Client: A tryptophan sits among the helices and loops of this site, on an MPN domain-containing protein from Lacticaseibacillus. I have an 89-residue minibinder for that surface.

The target sequence is: MKTTIKVTQNAVMVTSVKLVQTKIPLSWAGVPILGELTATYVAQQIIGDDASESLLAMFLDTKNQVIAAQRVFIGTVNKALAAPREILQSALLCNAVSFIMAHNHPSGDCTPSDADRQQMQAMELAGNVVGIKMLDSLVVSPEDAYSIKSNAHMA

The starting binder is: SSFASLYSAFKGNSPESRAKALKFFRLAVKFIERYLEENKGSVDKEKLYSALIDFLKEKGLSEEELKELLRAIAPYIEFEIARILRRKV

Predicted starting complex, target first:
């Protein structure tokens, strides 16, 4: 939505806000996510061997095809709380119907921590409030994976 | 899960069945990558699928599991073939 405010001599400048959809280049654009196997494999290819923790959101259309993705390199401070606002903002801007979260464990052990599970619950709740369903949260490494929704290793 | 039921091809939702499904999915993708590299992007899909089937049987996938796996992941296999060919251009 575009709002333009004309500046007068004594007016404070008001920043207009325009919603701009920026397509992120993605070699995986259009990939059909057929289930945990496809989601896990794609997540592993994008972030699975990252040297530090990365958070990935894959945004899906009504045909479960990936229409956008967001990759965030997670810092050590407030990582559990930093993602919901930015992820859901991106989901809304790309008109996602659903999304899949993933992050990697550089250690190679994809067993989720209590913090990982709490982050998944918070993100799922926030998605439900805005009407965009989180289909799963995955923990990945090059040779292991864990689906939090299925509560199971997949490697 | 709201995903397609690929796991039905491996008869259950046990951790072992899920791990087997992922293992063979990864093997299929790696085989396709190797096949396309060896054929320099020249693709006869019928030959590729026949070779993939033989490969997966050799790795221990049963006829029933193979049939269900291929049916469930065919759209992804087609996407993956296109992605690999696009990357080599």
């Amino acid at each position: 939505m575009k709002t333009t405010i004309k500046v007068t001599q004594n007016a404070v400048m008001v920043t207009s806000v325009k919603l701009v959809q920026t397509k992120i280049p993605l070699s995986w654009a259009g990939v059909p996510i057929l289930g945990e196997l496809t989601a896990t494999y794609v997540a592993q290819q994008i972030i699975g061997d990252d040297a530090s923790e990365s958070l990935l959101a894959m945004f899906l259309d009504t045909k479960n095809q990936v229409i956008a993705a967001q990759r965030v390199f997670i810092g050590t401070v407030n990582k559990a709380l930093a993602a919901p606002r930015e992820i859901l903002q991106s989901a809304l801007l790309c008109n996602a119907v659903s999304f899949i979260m993933a992050h990697n464990h550089p250690s190679g052990d994809c067993t989720p921590s209590d913090a990982d599970r709490q982050q998944m619950q918070a993100m799922e709740l926030a998605g439900n409030v805005v009407g965009i369903k989180m289909l799963d949260s995955l923990v990945v490494s090059p040779e292991d994976a864990y689906s939090i929704k299925s509560n199971a290793h997949m490697a | 899960s709201s995903f397609a039921s690929l796991y039905s091809a491996f008869k259950g939702n046990s951790p072992e069945s899920r791990a087997k499904a992922l293992k063979f999915f990864r093997l299929a993708v790696k085989f396709i990558e190797r096949y396309l590299e060896e054929n320099k992007g020249s693709v006869d899909k019928e030959k590729l699928y026949s070779a993939l089937i033989d490969f997966l049987k050799e790795k221990g996938l049963s006829e029933e599991e193979l049939k269900e796996l291929l049916r469930a992941i065919a759209p992804y296999i087609e996407f993956e073939i296109a992605r690999i060919l696009r990357r080599k251009v």

How does it sit?

Consultant: The structures and outcomes I describe are all computed, and none comes from an experiment. The binder's helix 3 lies against that tryptophan, the target's Trp28, and the loop after it. Helix 1 and the N-terminal loop meet the target helix carrying Glu36, Leu37 and Tyr41. Each mutant is built on the current lead and compared with it, beginning with your starting design.

Client: What does R18L do, in helix 1?

Consultant: Predicted affinity falls. The binder's Arg18 forms a salt bridge with the target's Glu36 and a hydrogen bond to its Ser150. Leucine can make neither, which probably explains the loss, although the mutant's placement is too uncertain to read. Arginine stays.

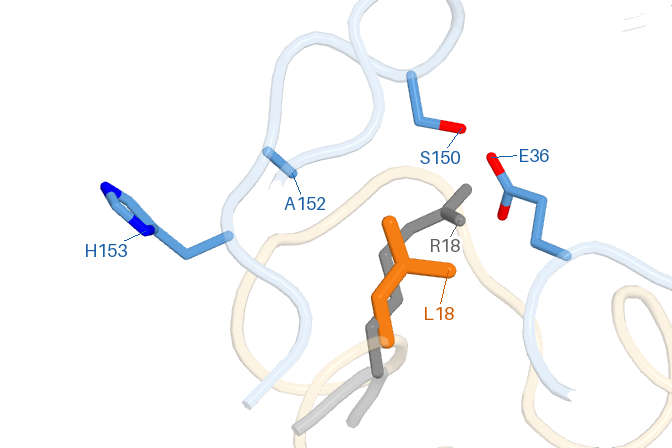
R18L beside the target's Glu36, Ser150, Ala152 and His153, with the old side chain gray, the new one orange and target residues blue. Throughout, dashed lines are the polar contacts of just the one model drawn; the discussion ignores those that don't recur across predictions.

Client: And F79V, in helix 3?

Consultant: This mutant outperforms the starting design in silico. The binder's Phe79 spreads over the target's Trp28, Gly30, Val31 and Pro32, whereas valine touches only Val31. Elsewhere, binder Leu6 leaves target Leu37, but the binder's Phe25 reaches Trp28, its Tyr7 reaches Met154, and its Arg18 hydrogen-bonds to the His153 backbone. The smaller side chain may let the whole binder settle more closely. F79V enters the current lead.

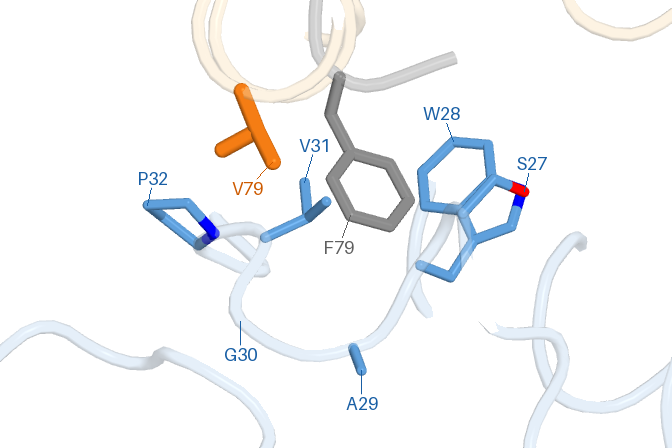
F79V with the target stretch from Ser27 to Pro32.

Client: What about R83Y, a turn further along that helix?

Consultant: Predicted affinity falls sharply. In the current lead, Arg83 rests against the target's Ser27 and hydrogen-bonds to the backbone of its Leu26, Ser27 and Ala29. Arginine's flexible arm ends in a spread of donors suited to backbone carbonyls, which a rigid tyrosine is unlikely to replace. No reliable arrangement emerges for the mutant, and Arg83 is kept.

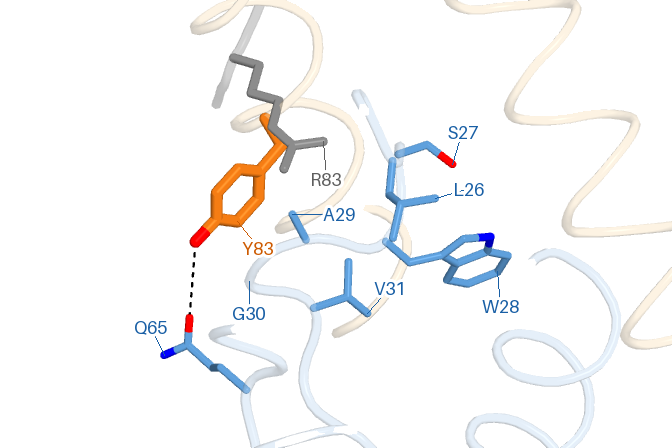
R83Y with the target's Leu26 through Val31, and Gln65.

Client: How does Y7A fare, in the N-terminal loop?

Consultant: It underperforms badly in silico. The binder's Tyr7 lies against the target's Glu36, Leu37 and Met154, bridging the helix and the C-terminal tail. Alanine's methyl group presumably leaves that space empty, though where the mutant sits is unclear. The substitution is dropped.

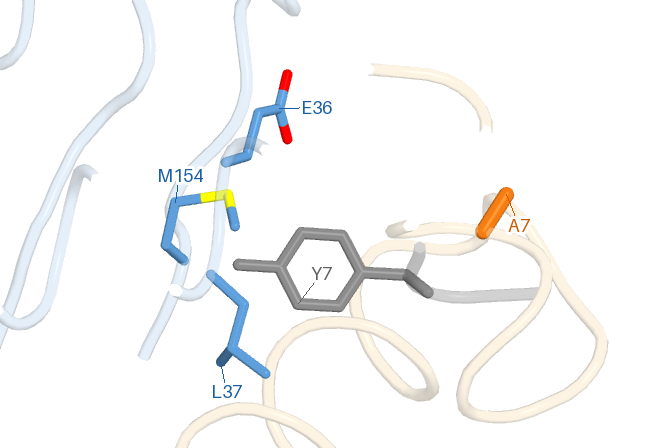
Y7A near the target's Glu36, Leu37 and Met154.

Client: What happens with L22F, in helix 1?

Consultant: Predicted affinity rises. The binder's Leu22 contacts the target's Leu37 and Thr40. Phenylalanine keeps both and extends to Tyr41, Gln44 and Met154. The broader ring seems to fill room that leucine leaves unused, enough to outweigh a lost hydrogen bond from binder Arg26 to target Gln44. The current lead now carries F79V and L22F.

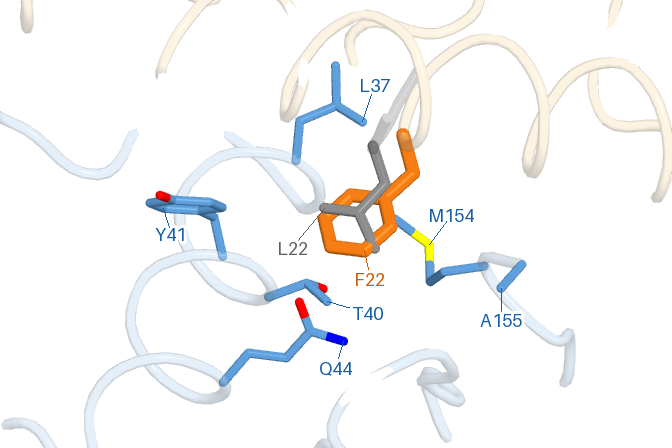
L22F among the target's Leu37, Thr40, Tyr41, Gln44, Met154 and Ala155.

Client: And A21P, right next door?

Consultant: There is a steep fall in predicted affinity. The binder's Ala21 sits against the target's Leu37, which proline only grazes. The damage spreads: binder Arg18 loses its salt bridge to Glu36 and its contact with Ala152, and binder Phe22 comes off Tyr41. Proline lacks the backbone NH needed within a helix, so it probably distorts helix 1 and shifts these neighbours. Alanine remains.

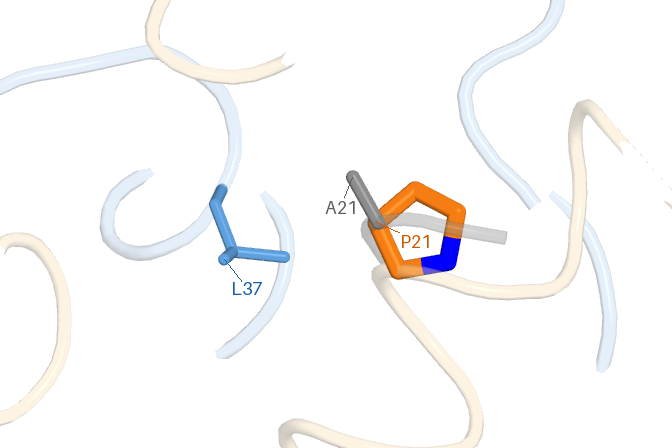
A21P opposite the target's Leu37.

Client: What does A4L do, back in the N-terminal loop?

Consultant: Predicted affinity is essentially unchanged. The binder's Ala4 only brushes the target's Leu34, Gly35 and Glu36, and leucine merely skims Glu36. The added hydrophobic bulk appears to find no pocket, so the current lead stands.

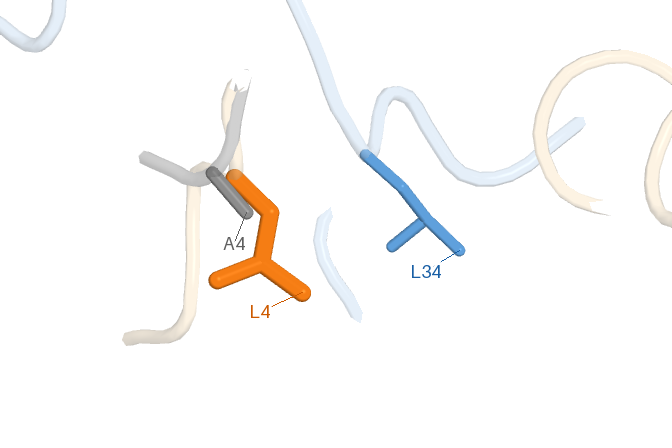
A4L alongside the target's Leu34.

Client: How about E80K, in helix 3?

Consultant: In silico it performs about as well as the current lead. The binder's Glu80 leans on the target's Ser27, while lysine hardly reaches it, and binder Leu6 regains target Leu37. Reversing the charge has so little effect that charge is probably not decisive here. The substitution is not adopted.

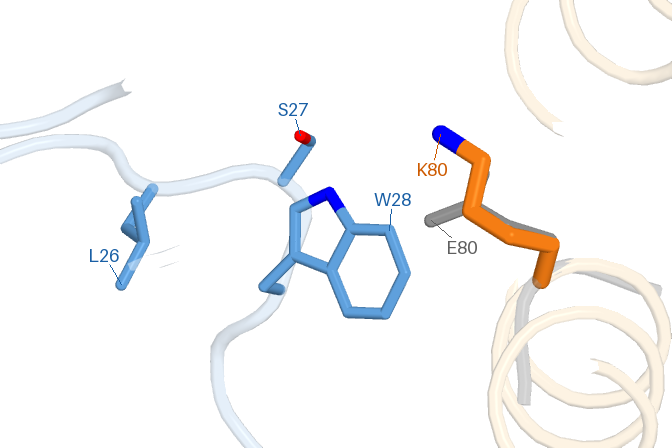
E80K with the target's Leu26, Ser27 and Trp28.

Client: And lysine one position earlier, V79K?

Consultant: That mutant underperforms by a wide margin in silico. The binder's Val79 contacts the target's Val31, and lysine touches Gly30 as well. Binder Phe22 picks up target Ala155, while binder Phe3 loses target Leu34. This part of the target loop is nonpolar, with no acidic side chain, so holding a charge against it is probably costly. Together with the phenylalanine result, that suggests a compact, nonpolar residue fits best, and valine stays.

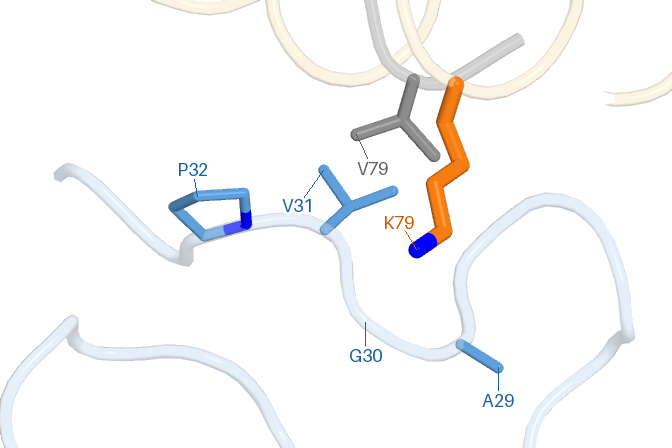
V79K against the target's Ala29, Gly30, Val31 and Pro32.

Client: What about Y7F, which removes only a hydroxyl?

Consultant: Predicted affinity falls. Here the current lead's Tyr7 hydrogen-bonds to the target's Glu36, besides lying against Glu36, Leu37 and Met154. Phenylalanine keeps only Leu37. Helix 1 also shifts: binder Phe22 trades the target's Thr40 and Tyr41 for Asp144 and Ala155, and binder Ala19 forms a backbone hydrogen bond with Met154. The hydroxyl may help position the binder, although its bond does not appear in every prediction. Since the fall with alanine is larger, the ring probably contributes too. Tyrosine is retained.

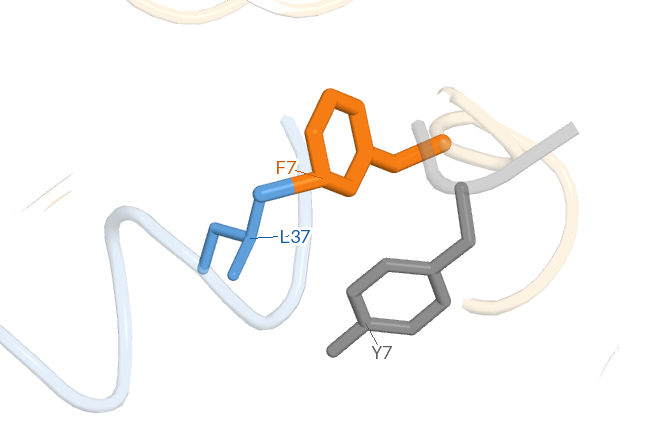
Y7F near the target's Leu37, with the old binder laid onto the new pose.

Client: How does F25L come out, in helix 1?

Consultant: It underperforms heavily in silico. The binder's Phe25 nestles among the target's Trp28, Leu37, Thr38 and Tyr41. Leucine is also hydrophobic, but it likely lacks the reach and flat face to span the tryptophan and the tyrosine. The mutant has no dependable placement to confirm that, and Phe25 stays.

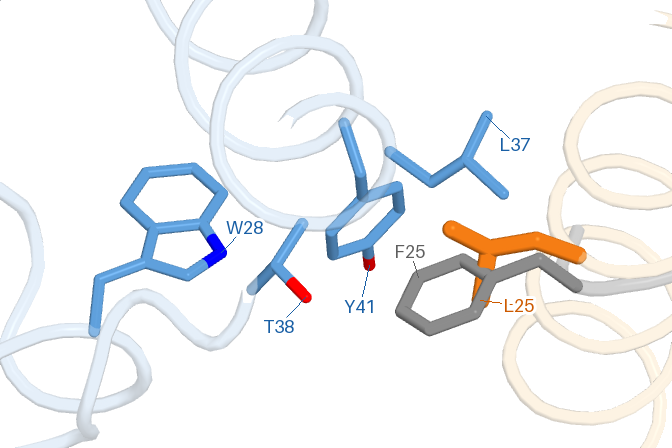
F25L surrounded by the target's Trp28, Leu37, Thr38 and Tyr41.

Client: What does A4K do in the loop?

Consultant: Predicted affinity falls a long way. Where the binder's Ala4 lightly touches the target's Leu34, Gly35 and Glu36, lysine holds no lasting contact, and binder Phe22 slips from target Tyr41 toward Ala155. These contacts do not explain so large a loss. Leucine is tolerated here, so the charge is a likelier cause than bulk alone. Ala4 is kept.

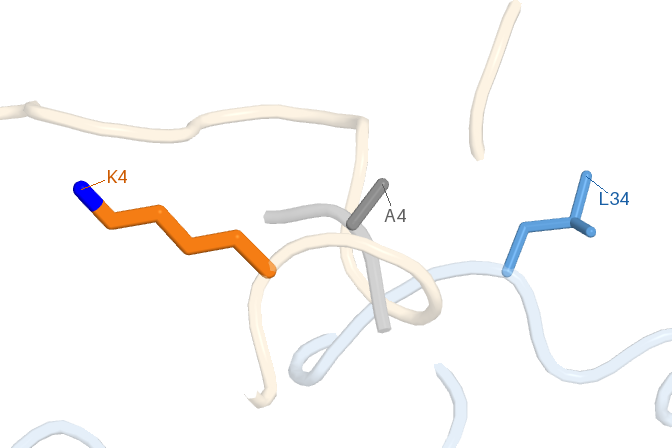
A4K alongside the target's Leu34.

Client: And Y76L, in helix 3?

Consultant: The mutant strongly underperforms the current lead in silico. The binder's Tyr76 covers the target's Ser27, Trp28 and Val31. Leucine keeps Val31 but gives up the others for Tyr41. Binder Glu33 gains a hydrogen bond to that tyrosine and binder Leu6 touches Leu37, yet binder Phe22 loses Tyr41 and Gln44, and binder Phe3 loses Ala39. The aromatic ring against Trp28 seems to help hold the whole interface in register, so Tyr76 remains.

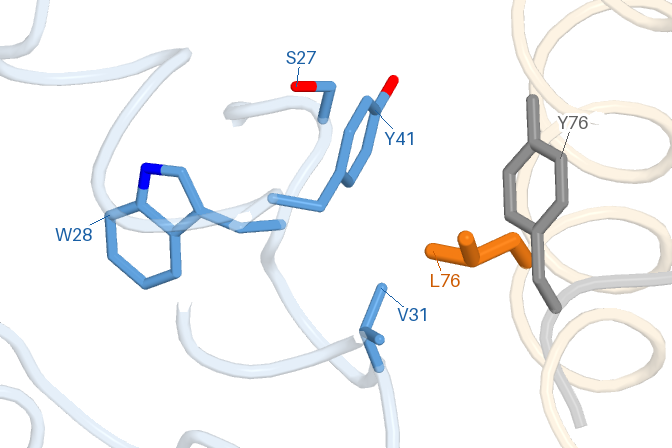
Y76L with the target's Ser27, Trp28, Val31 and Tyr41.

Client: What happens with E80N?

Consultant: Predicted affinity rises. Like the glutamate, the binder's Asn80 rests on the target's Ser27, but it also hydrogen-bonds to that residue's backbone. Binder Val79 gains target Gly30, while binder Ala21 and Pro75 lose target Leu37 and Pro32, respectively. Lysine also removes the negative charge and brings no gain, so the likely benefit is a short amide placed to make that bond. E80N joins F79V and L22F in the current lead.

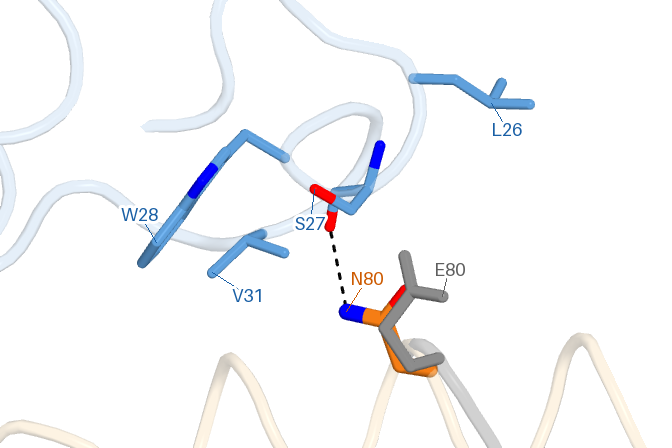
E80N beside the target's Leu26, Ser27, Trp28 and Val31.

Client: What if leucine returns to helix 1, with F22L?

Consultant: The reversal underperforms in silico. Leucine holds the target's Leu37 and Thr40 but lets go of Tyr41, Gln44 and Met154, which the binder's Phe22 reaches. Binder Arg26 recovers its hydrogen bond to Gln44, while binder Val29 loses target Trp28. This mirrors L22F and supports the idea that the ring's wider coverage is worth more than that bond. Phe22 stays.

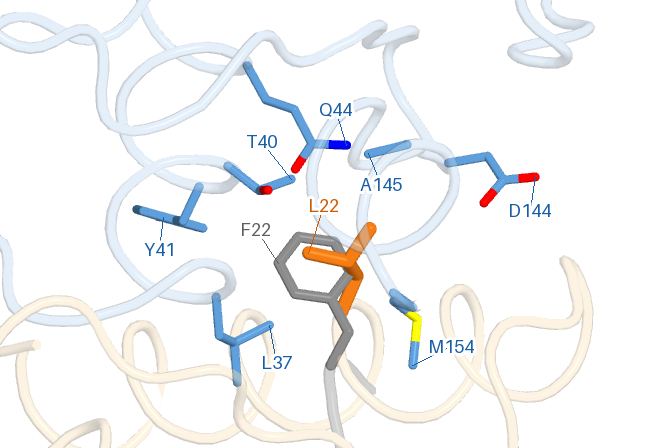
F22L among the target's Leu37, Thr40, Tyr41, Gln44, Asp144, Ala145 and Met154.

Client: How does F3Y do, near the N-terminus?

Consultant: Predicted affinity holds about level. The binder's Phe3 tucks against the target's Ile33 through Glu36, along with Ala39, Ile100 and Leu135. Tyrosine loses Ile33 and Leu34 but reaches Asp136 and hydrogen-bonds to it, while binder Pro75 regains target Pro32. The polar gain and the lost packing may roughly cancel, and phenylalanine is kept.

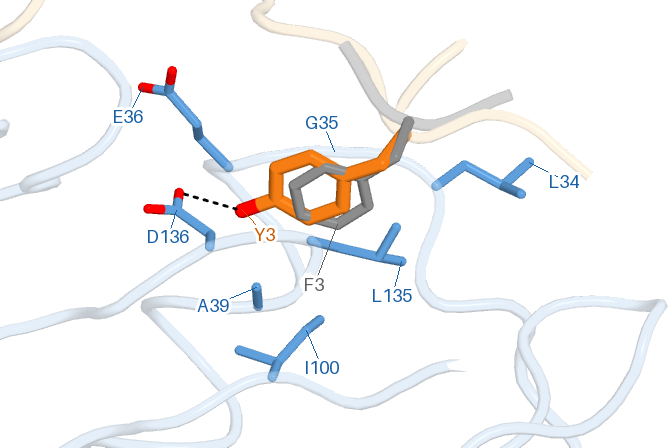
F3Y with the target's Leu34, Gly35, Glu36, Ala39, Ile100, Leu135 and Asp136.

Client: Which design is best overall?

Consultant: The one carrying L22F, F79V and E80N. It far outperforms the starting design in silico and its interface is predicted with confidence, though whether it really binds is unknown.

Its sequence is: SSFASLYSAFKGNSPESRAKAFKFFRLAVKFIERYLEENKGSVDKEKLYSALIDFLKEKGLSEEELKELLRAIAPYIEVNIARILRRKV

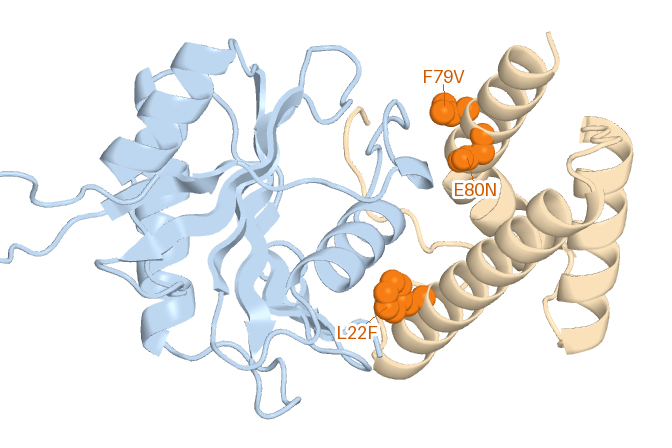
The final complex, with the target pale blue, the binder pale orange and side chains that differ from the start as orange spheres.

Client: So what does this target want from a binder?

Consultant: The predictions favor an aromatic core, with the binder's Phe22, Phe25 and Tyr76 covering the target surface formed by Trp28, Val31, Leu37 and Tyr41. In the binder's loop, they favor tyrosine at position 7, beside the target's Glu36 and Leu37, and accept phenylalanine or tyrosine at position 3. Binder position 79 does best with compact, nonpolar valine against the target's Gly30 and Val31.

Around that core they favor well-placed polar groups: binder Arg18 for the target's Glu36, and binder Asn80 and Arg83 for the target backbone around Ser27 and Ala29. In the binder, they argue against shrinking the core aromatics to leucine, trimming Tyr7, swapping those arginines for hydrophobic or aromatic residues, putting proline at position 21, or placing lysine at position 4 or 79.